# Shaping a nanobody around a methionine on a DUF1311 protein

A methionine sits on a helical face of our target, a DUF1311 domain-containing protein from Rhodanobacteraceae. Its flexible, greasy side chain is a natural partner for aromatic rings, and the starting binder, a 116-residue nanobody, meets it with a phenylalanine and a tyrosine. All structures and binding effects described here are computed rather than measured.

Target sequence: MDNAQSQAAMDECASKSLAAADKELNQVYQQVLAKYASDKVFTAKLRTAQKAWVAFRDAELEARYPASDKGLQYGSVYPMCADNELEAMTRKRIEELRAWLKGTQEGDVCAGSYQSNS

Starting nanobody: QLQLVESGGGLVQAGGSLRLSCTASGSTGAMGWFRQGPGKEREFVAYISSTGGGTYYADSVKGRFTISRDNAKNTLYLQMNSLKSEDTAVYYCAAAGVASGDLAVWGKGTRVTVSS

Folding the sequences together gives this model.
Amino acid sequence: MDNAQSQAAMDECASKSLAAADKELNQVYQQVLAKYASDKVFTAKLRTAQKAWVAFRDAELEARYPASDKGLQYGSVYPMCADNELEAMTRKRIEELRAWLKGTQEGDVCAGSYQSNS
Amino acid sequence: QLQLVESGGGLVQAGGSLRLSCTASGSTGAMGWFRQGPGKEREFVAYISSTGGGTYYADSVKGRFTISRDNAKNTLYLQMNSLKSEDTAVYYCAAAGVASGDLAVWGKGTRVTVSS
């Protein structure tokens, strides 16, 4: 396998890894919505937050790689680099959403919308 | 410049285990292991995403090899179990460099010899 084929193998793996992270994000997001289904005000505001996060994610990637012809400007590594950045942001968002699944201890004065676990 | 240094290669009997390490001189994105056996073309072995959350393996090593990373130490690992004679190769670490518009950065390789 030459260097070009090695880069293509890395690009394919990066694409699959991003797809897996996106799937996990959607699963965790649906779990939070399901767990909090009786709190209509929270779930409405969480949907708004998630929509804003998707827009932020895409804008952040564009700020990092702003050229219109990304292949020309950033080369053959661009697909792998972009997919890795998107995956990193997605996995960070997954952990933020898992906070609602974990909940908080009873008596936490900063709990907000987090449900109490016991 | 980003540099990658592999270590942990050596002689091992078939059925044995070996752990390879690759230390990067700085922060890296996605990383992978490749290998080149005697008289063979370089082939993909394993991939790990920048966070460690995504891993992929060549079919020939799936179930026997485990890729991992410690980003605090800038180090990539390959745990190789149930080694076979066909695993004999020079193993190369590769990283997604942030400075290059082309191929990922490569190490110089570490030799693994599996004796029967």

Numbering runs sequentially along each chain, without an antibody scheme. That methionine is target M10, and the rings are binder F34 and Y47. Nearby, binder Y56 lies against target C13, K16 and S17. The site also has a polar side, where binder Y47 and S50 hydrogen-bond to target N84, binder S49 to target E87, and the backbone of binder G53 to target R91.

Each variant is made from the parent sequence, meaning the best design so far. All substitutions are in the binder.

## 1. G to Y at position 32

The substitution of G to Y at position 32 is classed as affinity-reducing in the prediction, so the parent sequence stays. The glycine just grazes target M10, and with tyrosine the binder cannot be placed reliably. There may be no room for a ring so close to the target helix.

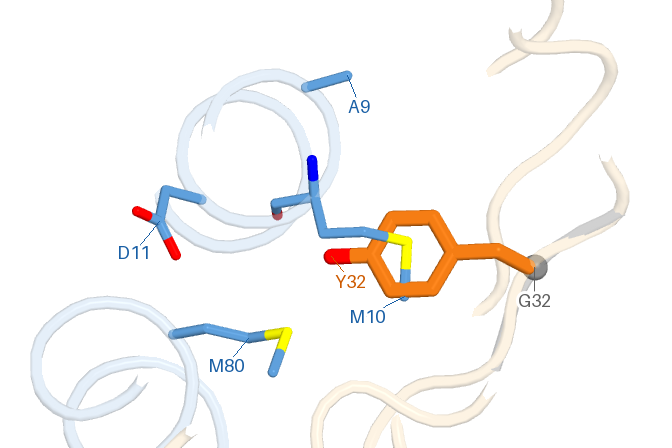
G to Y at position 32, overlaid on the parent's pose near target M10 and M80, with the old side chain gray, the new one orange and target residues blue. Each close-up shows one of several predicted models, with close polar atoms joined by dashes; the text follows the consensus of the predictions, so the two can differ.

## 2. Positions 53, 97 and 100

The short version for G to D at position 53, G to L at position 97 and S to G at position 100: much worse predicted binding. None is kept.

In the parent, the backbone of binder G53 bonds to target R91, binder G97 has no stable contact, and binder S100 brushes target Y74 and V77. The variant has no dependable binding geometry. Filling either glycine's space could cause crowding, but the effects cannot be separated.

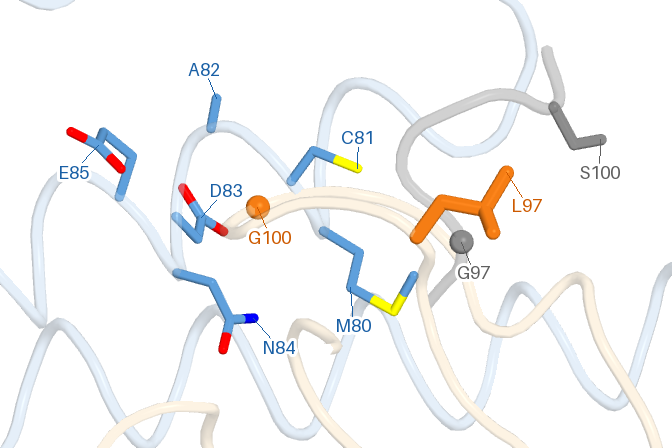
S to G at position 100 and G to L at position 97, overlaid on the parent's pose beside target M80 through E85.

## 3. A to L at position 104

The binder is changed by A to L at position 104. What follows is a large predicted enhancement of binding, and this becomes the parent sequence.

The alanine has no consistent contact, whereas leucine reaches target S6, Q7, M10 and M80. It probably fills a hydrophobic space by the methionines that a methyl group leaves empty. Elsewhere, binder F44 gains packing with target M1 and the backbone of binder D102 bonds to target S76, while binder L103 lets go of target Q7.

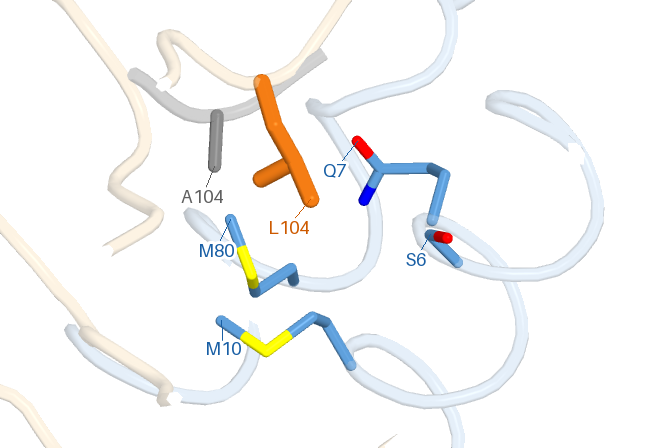
A to L at position 104, with target S6, Q7, M10 and M80.

## 4. D to S at position 102

Compared with the parent sequence, the binder carrying D to S at position 102 shows essentially no change in computed affinity. A backbone hydrogen bond to target S76 gives way to glancing contact with target Q7, S76 and V77, suggesting that this bond contributes little. The aspartate stays.

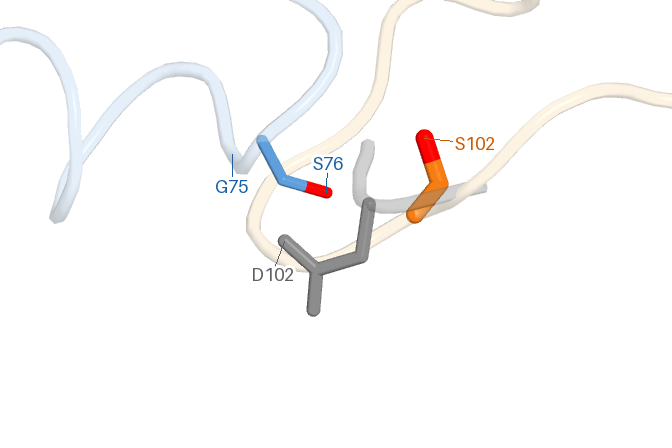
D to S at position 102, with target G75 and S76.

## 5. L to G at position 103

With L to G at position 103, the binder's modelled hold on the target is stronger, and the glycine is carried forward.

The contacts do not explain this gain. Leucine rests against target N3, glycine only skims target Q7, S76 and V77, and binder D102 loses its backbone bond to target S76. Perhaps glycine's backbone freedom lets the loop sit with less strain next to binder L104.

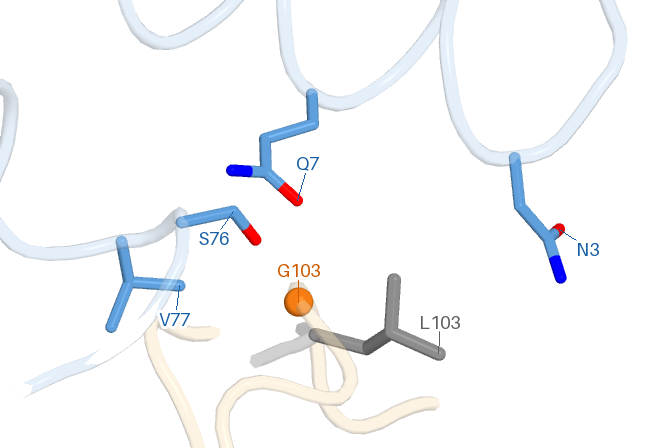
L to G at position 103, with target N3, Q7, S76 and V77.

## 6. S to Y at position 49

In models of the complex, the variant with S to Y at position 49 binds far less favorably than the parent sequence and is dropped. Serine hydrogen-bonds to target E87, while the tyrosine variant finds no convincing placement. Tyrosine also has a hydroxyl, but carries it on a ring that is probably too large here.

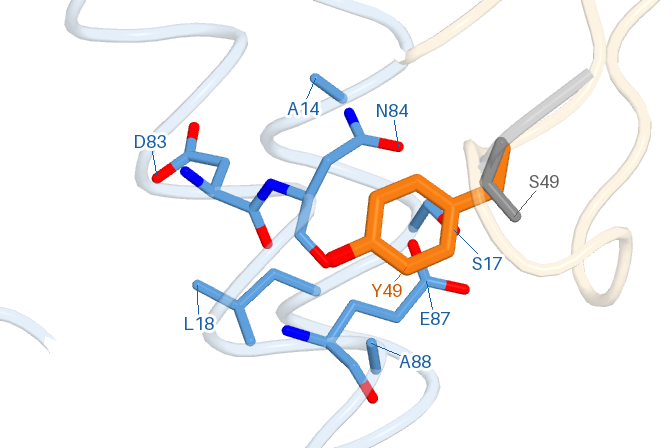
S to Y at position 49, overlaid on the parent's pose near target A14, S17, N84 and E87.

## 7. L to D at position 104

The prediction classes L to D at position 104 as strongly affinity-reducing, so leucine remains. Its packing against target S6, Q7 and M10 disappears, and the binder adopts a different pose in which aspartate forms a salt bridge with target K51. Burying a charge beside methionine is likely too costly. An attractive new contact can be misleading when the whole binder has moved to make it.

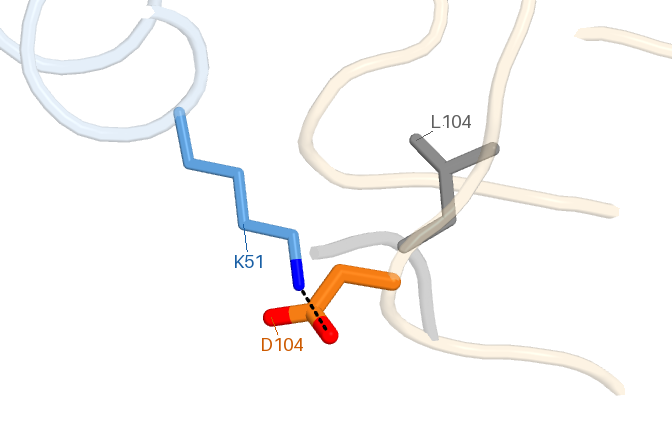
L to D at position 104, with the old binder overlaid on the new pose beside target K51.

## 8. T to W at position 51

In brief, T to W at position 51 is expected to worsen binding, and it is not kept. Threonine sits against target A88. Tryptophan spreads over target E87, A88 and R91 and hydrogen-bonds to that glutamate, so the contacts alone do not account for the loss. Fitting a large ring among charged side chains may cost more than it returns.

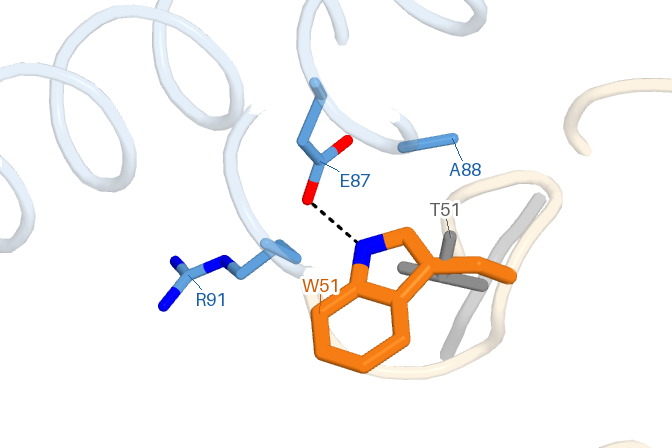
T to W at position 51, with target E87, A88 and R91.

## 9. G to P at position 101

Here the change is G to P at position 101, with no net effect on predicted binding. In the current parent, this glycine only brushes target G75 and S76. Proline makes no lasting contact, although the backbone of binder G103 gains a bond to target Q7. The loop apparently tolerates stiffening here, and the parent sequence stands.

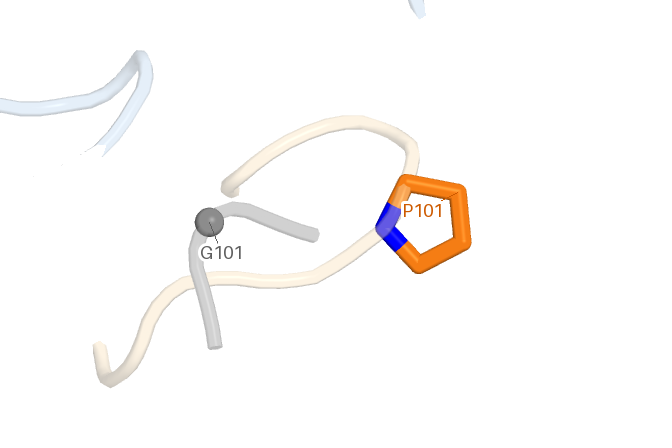
G to P at position 101, with the old binder overlaid on the new pose and no target residue near enough to draw.

## 10. A to K at position 99

Relative to the parent sequence, the binder carrying A to K at position 99 shows about the same computed affinity. Neither residue engages the target steadily, so the added charge presumably stays in water. The lysine is not adopted.

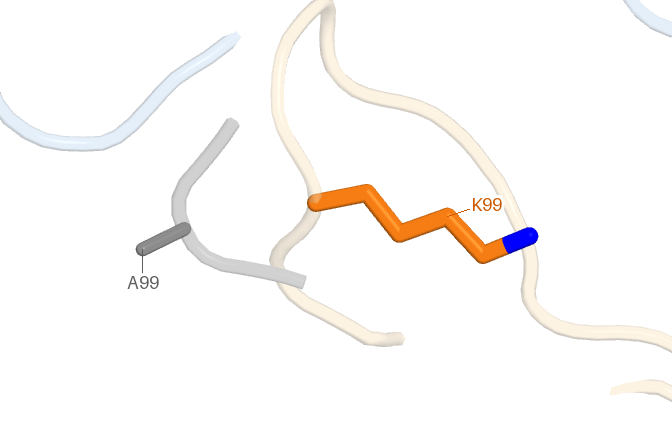
A to K at position 99, with the old binder overlaid on the new pose and no target residue within drawing range.

## 11. G to L at position 54

In the variant with G to L at position 54, the binder's predicted hold is much weaker, and glycine stays.

Glycine lightly touches target S17, E87 and R91. Leucine packs against target S17, A20 and R91, and binder L104 picks up target M80. However, binder Y47 and the backbone of binder S50 lose their hydrogen bonds to target N84, and binder A30 leaves target M80. The added bulk seems to act as a wedge, gaining local contact at the expense of more valuable interactions.

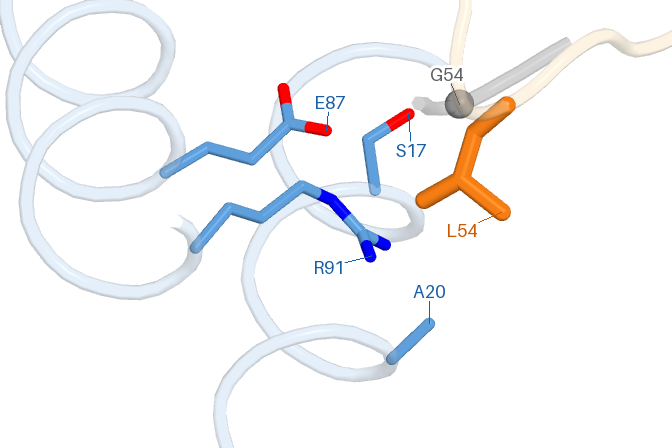
G to L at position 54, with target S17, A20, E87 and R91.

## 12. Positions 100, 103 and 104

In the modelled complex, the variant combining S to R at position 100, G to L at position 103 and L to I at position 104 binds far less favorably. The parent sequence is retained.

Like the serine, arginine finds no steady partner. Binder L103 merely grazes target V77, and binder I104 keeps target Q7 and M10 but misses S6. Packing is also lost between binder A30 and target M80, and between binder S50 and target N84. This variant alone cannot apportion the blame.

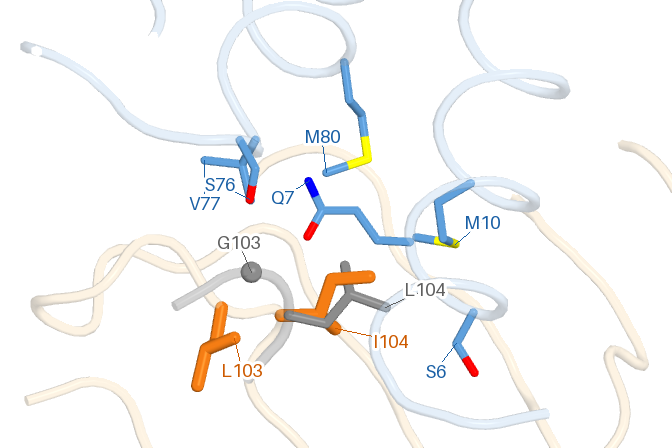
L to I at position 104 and G to L at position 103, with target S6, Q7, M10, S76, V77 and M80.

## 13. Positions 31, 54 and 101

Together, M to V at position 31, G to M at position 54 and G to T at position 101 are predicted to be affinity-reducing, and none is carried forward.

Binder position 31 stays at the fringe of target M10, and position 101 loses its faint contacts. Binder M54 settles against target S17, A20 and R91, while binder S50 loses its backbone bond and packing with target N84, and binder A30 parts from target M80. The resemblance to variant 11 points to bulk at position 54, though the other substitutions may contribute.

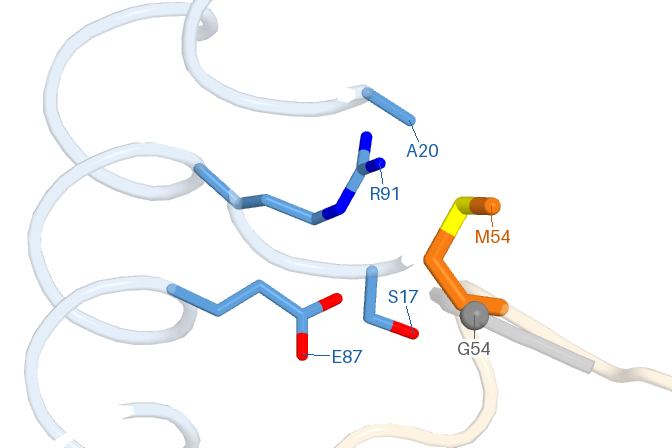
G to M at position 54, with target S17, A20, E87 and R91.

## 14. G to H at position 101

The short version for G to H at position 101: no real change in binding is expected. Histidine skims target G75 and S76 as glycine does, adding only a light touch on target L72. As with proline, this position appears permissive, and the parent sequence stays.

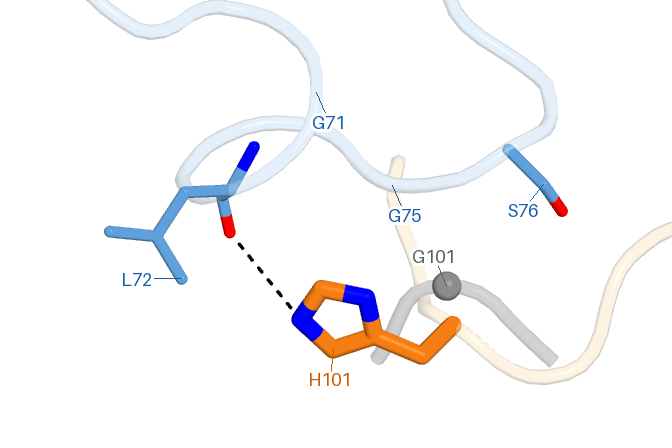
G to H at position 101, with target G71, L72, G75 and S76.

## 15. L to I at position 104

The binder now receives L to I at position 104 alone. The predicted result is impaired binding, so leucine is kept. Isoleucine again contacts target Q7 and M10 but not S6. These isomers are similarly hydrophobic, but isoleucine branches closer to the backbone, which suggests that shape matters here as well as greasiness.

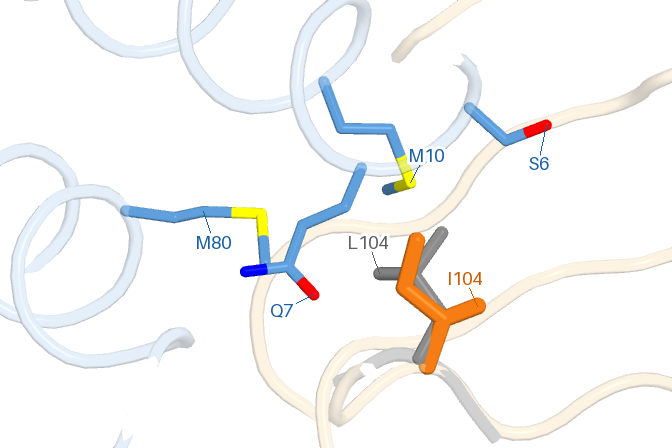
L to I at position 104, with target S6, Q7, M10 and M80.

## 16. Positions 29, 30 and 99

Compared with the parent sequence, the binder carrying G to S at position 29, A to G at position 30 and A to G at position 99 shows a large gain in computed affinity. All three enter the parent sequence.

Where glycine has no stable contact, binder S29 packs against target C81 and hydrogen-bonds to target N84. Binder G30 trades alanine's packing on target M80 for light contact with target M10, M80 and N84, while position 99 still has no steady partner. Binder T51 also gains a hydrogen bond to target E87. Trimming position 30 may let the serine approach, but no substitution is tested alone, so the credit belongs to the set.

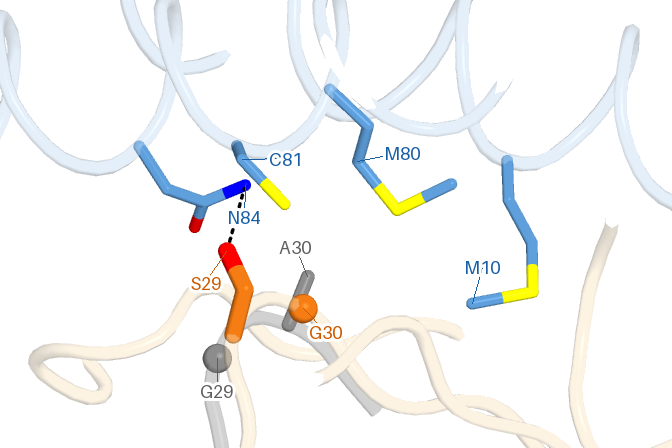
A to G at position 30 and G to S at position 29, with target M10, M80, C81 and N84.

## 17. S to D at position 100

With S to D at position 100, the binder's modelled hold is about unchanged, and serine stays. Serine grazes target V77, whereas aspartate has no consistent contact. Binder S29 also loses its packing against target C81, which suggests that this particular contact is dispensable.

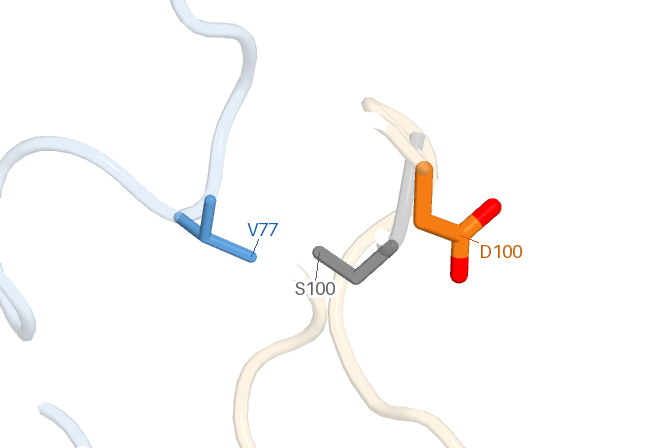
S to D at position 100, with target V77.

## 18. Y to I at position 47

In models of the complex, the variant with Y to I at position 47 binds far less favorably and is discarded. Tyrosine lays its ring against target M10, C13 and A14 and hydrogen-bonds to target N84. With isoleucine, no reliable pose emerges. A shorter side chain without a hydroxyl probably cannot link the site's hydrophobic and polar parts.

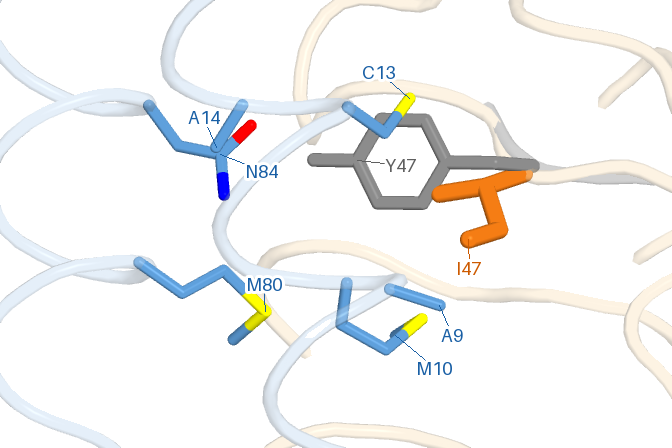
Y to I at position 47, overlaid on the parent's pose near target M10, C13, A14 and N84.

## 19. G to L at position 103

On its own, G to L at position 103 is classed as affinity-reducing in the prediction, so glycine remains. In this parent, its backbone hydrogen-bonds to target S76, while leucine only brushes target Q7, S76 and V77. Binder L104 also loses target S6, and new bonds from binder E41 to target M1 and binder D102 to target S76 apparently fail to compensate. As in variant 5, glycine may help the loop seat its neighboring leucine.

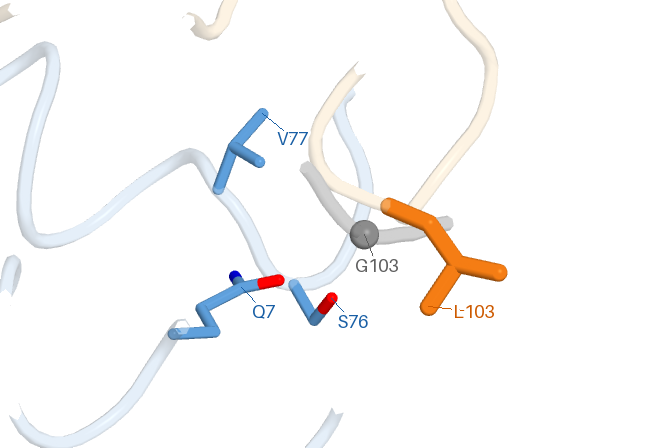
G to L at position 103, with target Q7, S76 and V77.

## What this target wants from a binder

The best design overall is variant 16: QLQLVESGGGLVQAGGSLRLSCTASGSTSGMGWFRQGPGKEREFVAYISSTGGGTYYADSVKGRFTISRDNAKNTLYLQMNSLKSEDTAVYYCAAAGVGSGDGLVWGKGTRVTVSS

It is predicted to bind far better than the starting nanobody, with a confidently modelled interface. It carries G to S at position 29, A to G at positions 30 and 99, L to G at position 103 and A to L at position 104.

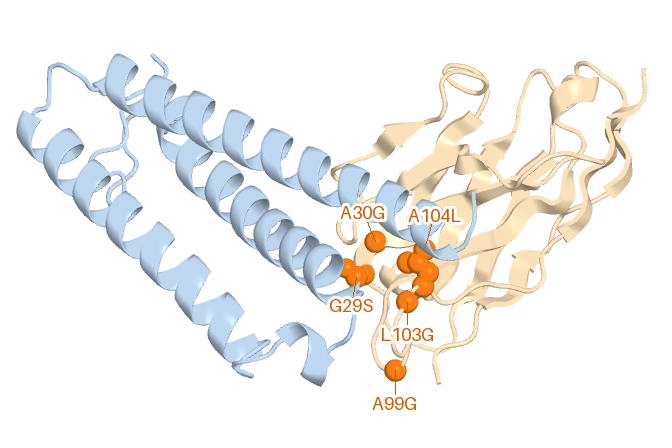
The whole final complex, with the target pale blue, the binder pale orange and side chains that differ from the start as orange spheres.

The predictions favor closely fitted hydrophobic cover for target M10. Leucine at binder position 104 outperforms alanine, isoleucine and aspartate, and tyrosine at position 47 supplies both a ring and a bond to target N84. Binder F34, F44, Y56 and W106 extend the packing, and binder R42 bonds to the target's N-terminal residues, though none of these is varied.

Around target N84, E87 and R91, the predictions favor small hydrogen-bonding residues: binder S49, S50 and T51, along with S29, which arrives together with G30 and G99. They also favor glycine at binder positions 54 and 103, probably for clearance and flexibility. Positions 99 to 102 tolerate the single substitutions tried, with no clear benefit.

The changes they disfavor are bulk at binder positions 32, 49, 51, 54 and 103, a negative charge or early branching at 104, and loss of the tyrosine at 47. In these models, added contact is most promising when it fills space by the target's methionines and leaves the hydrogen bonds to target N84 intact.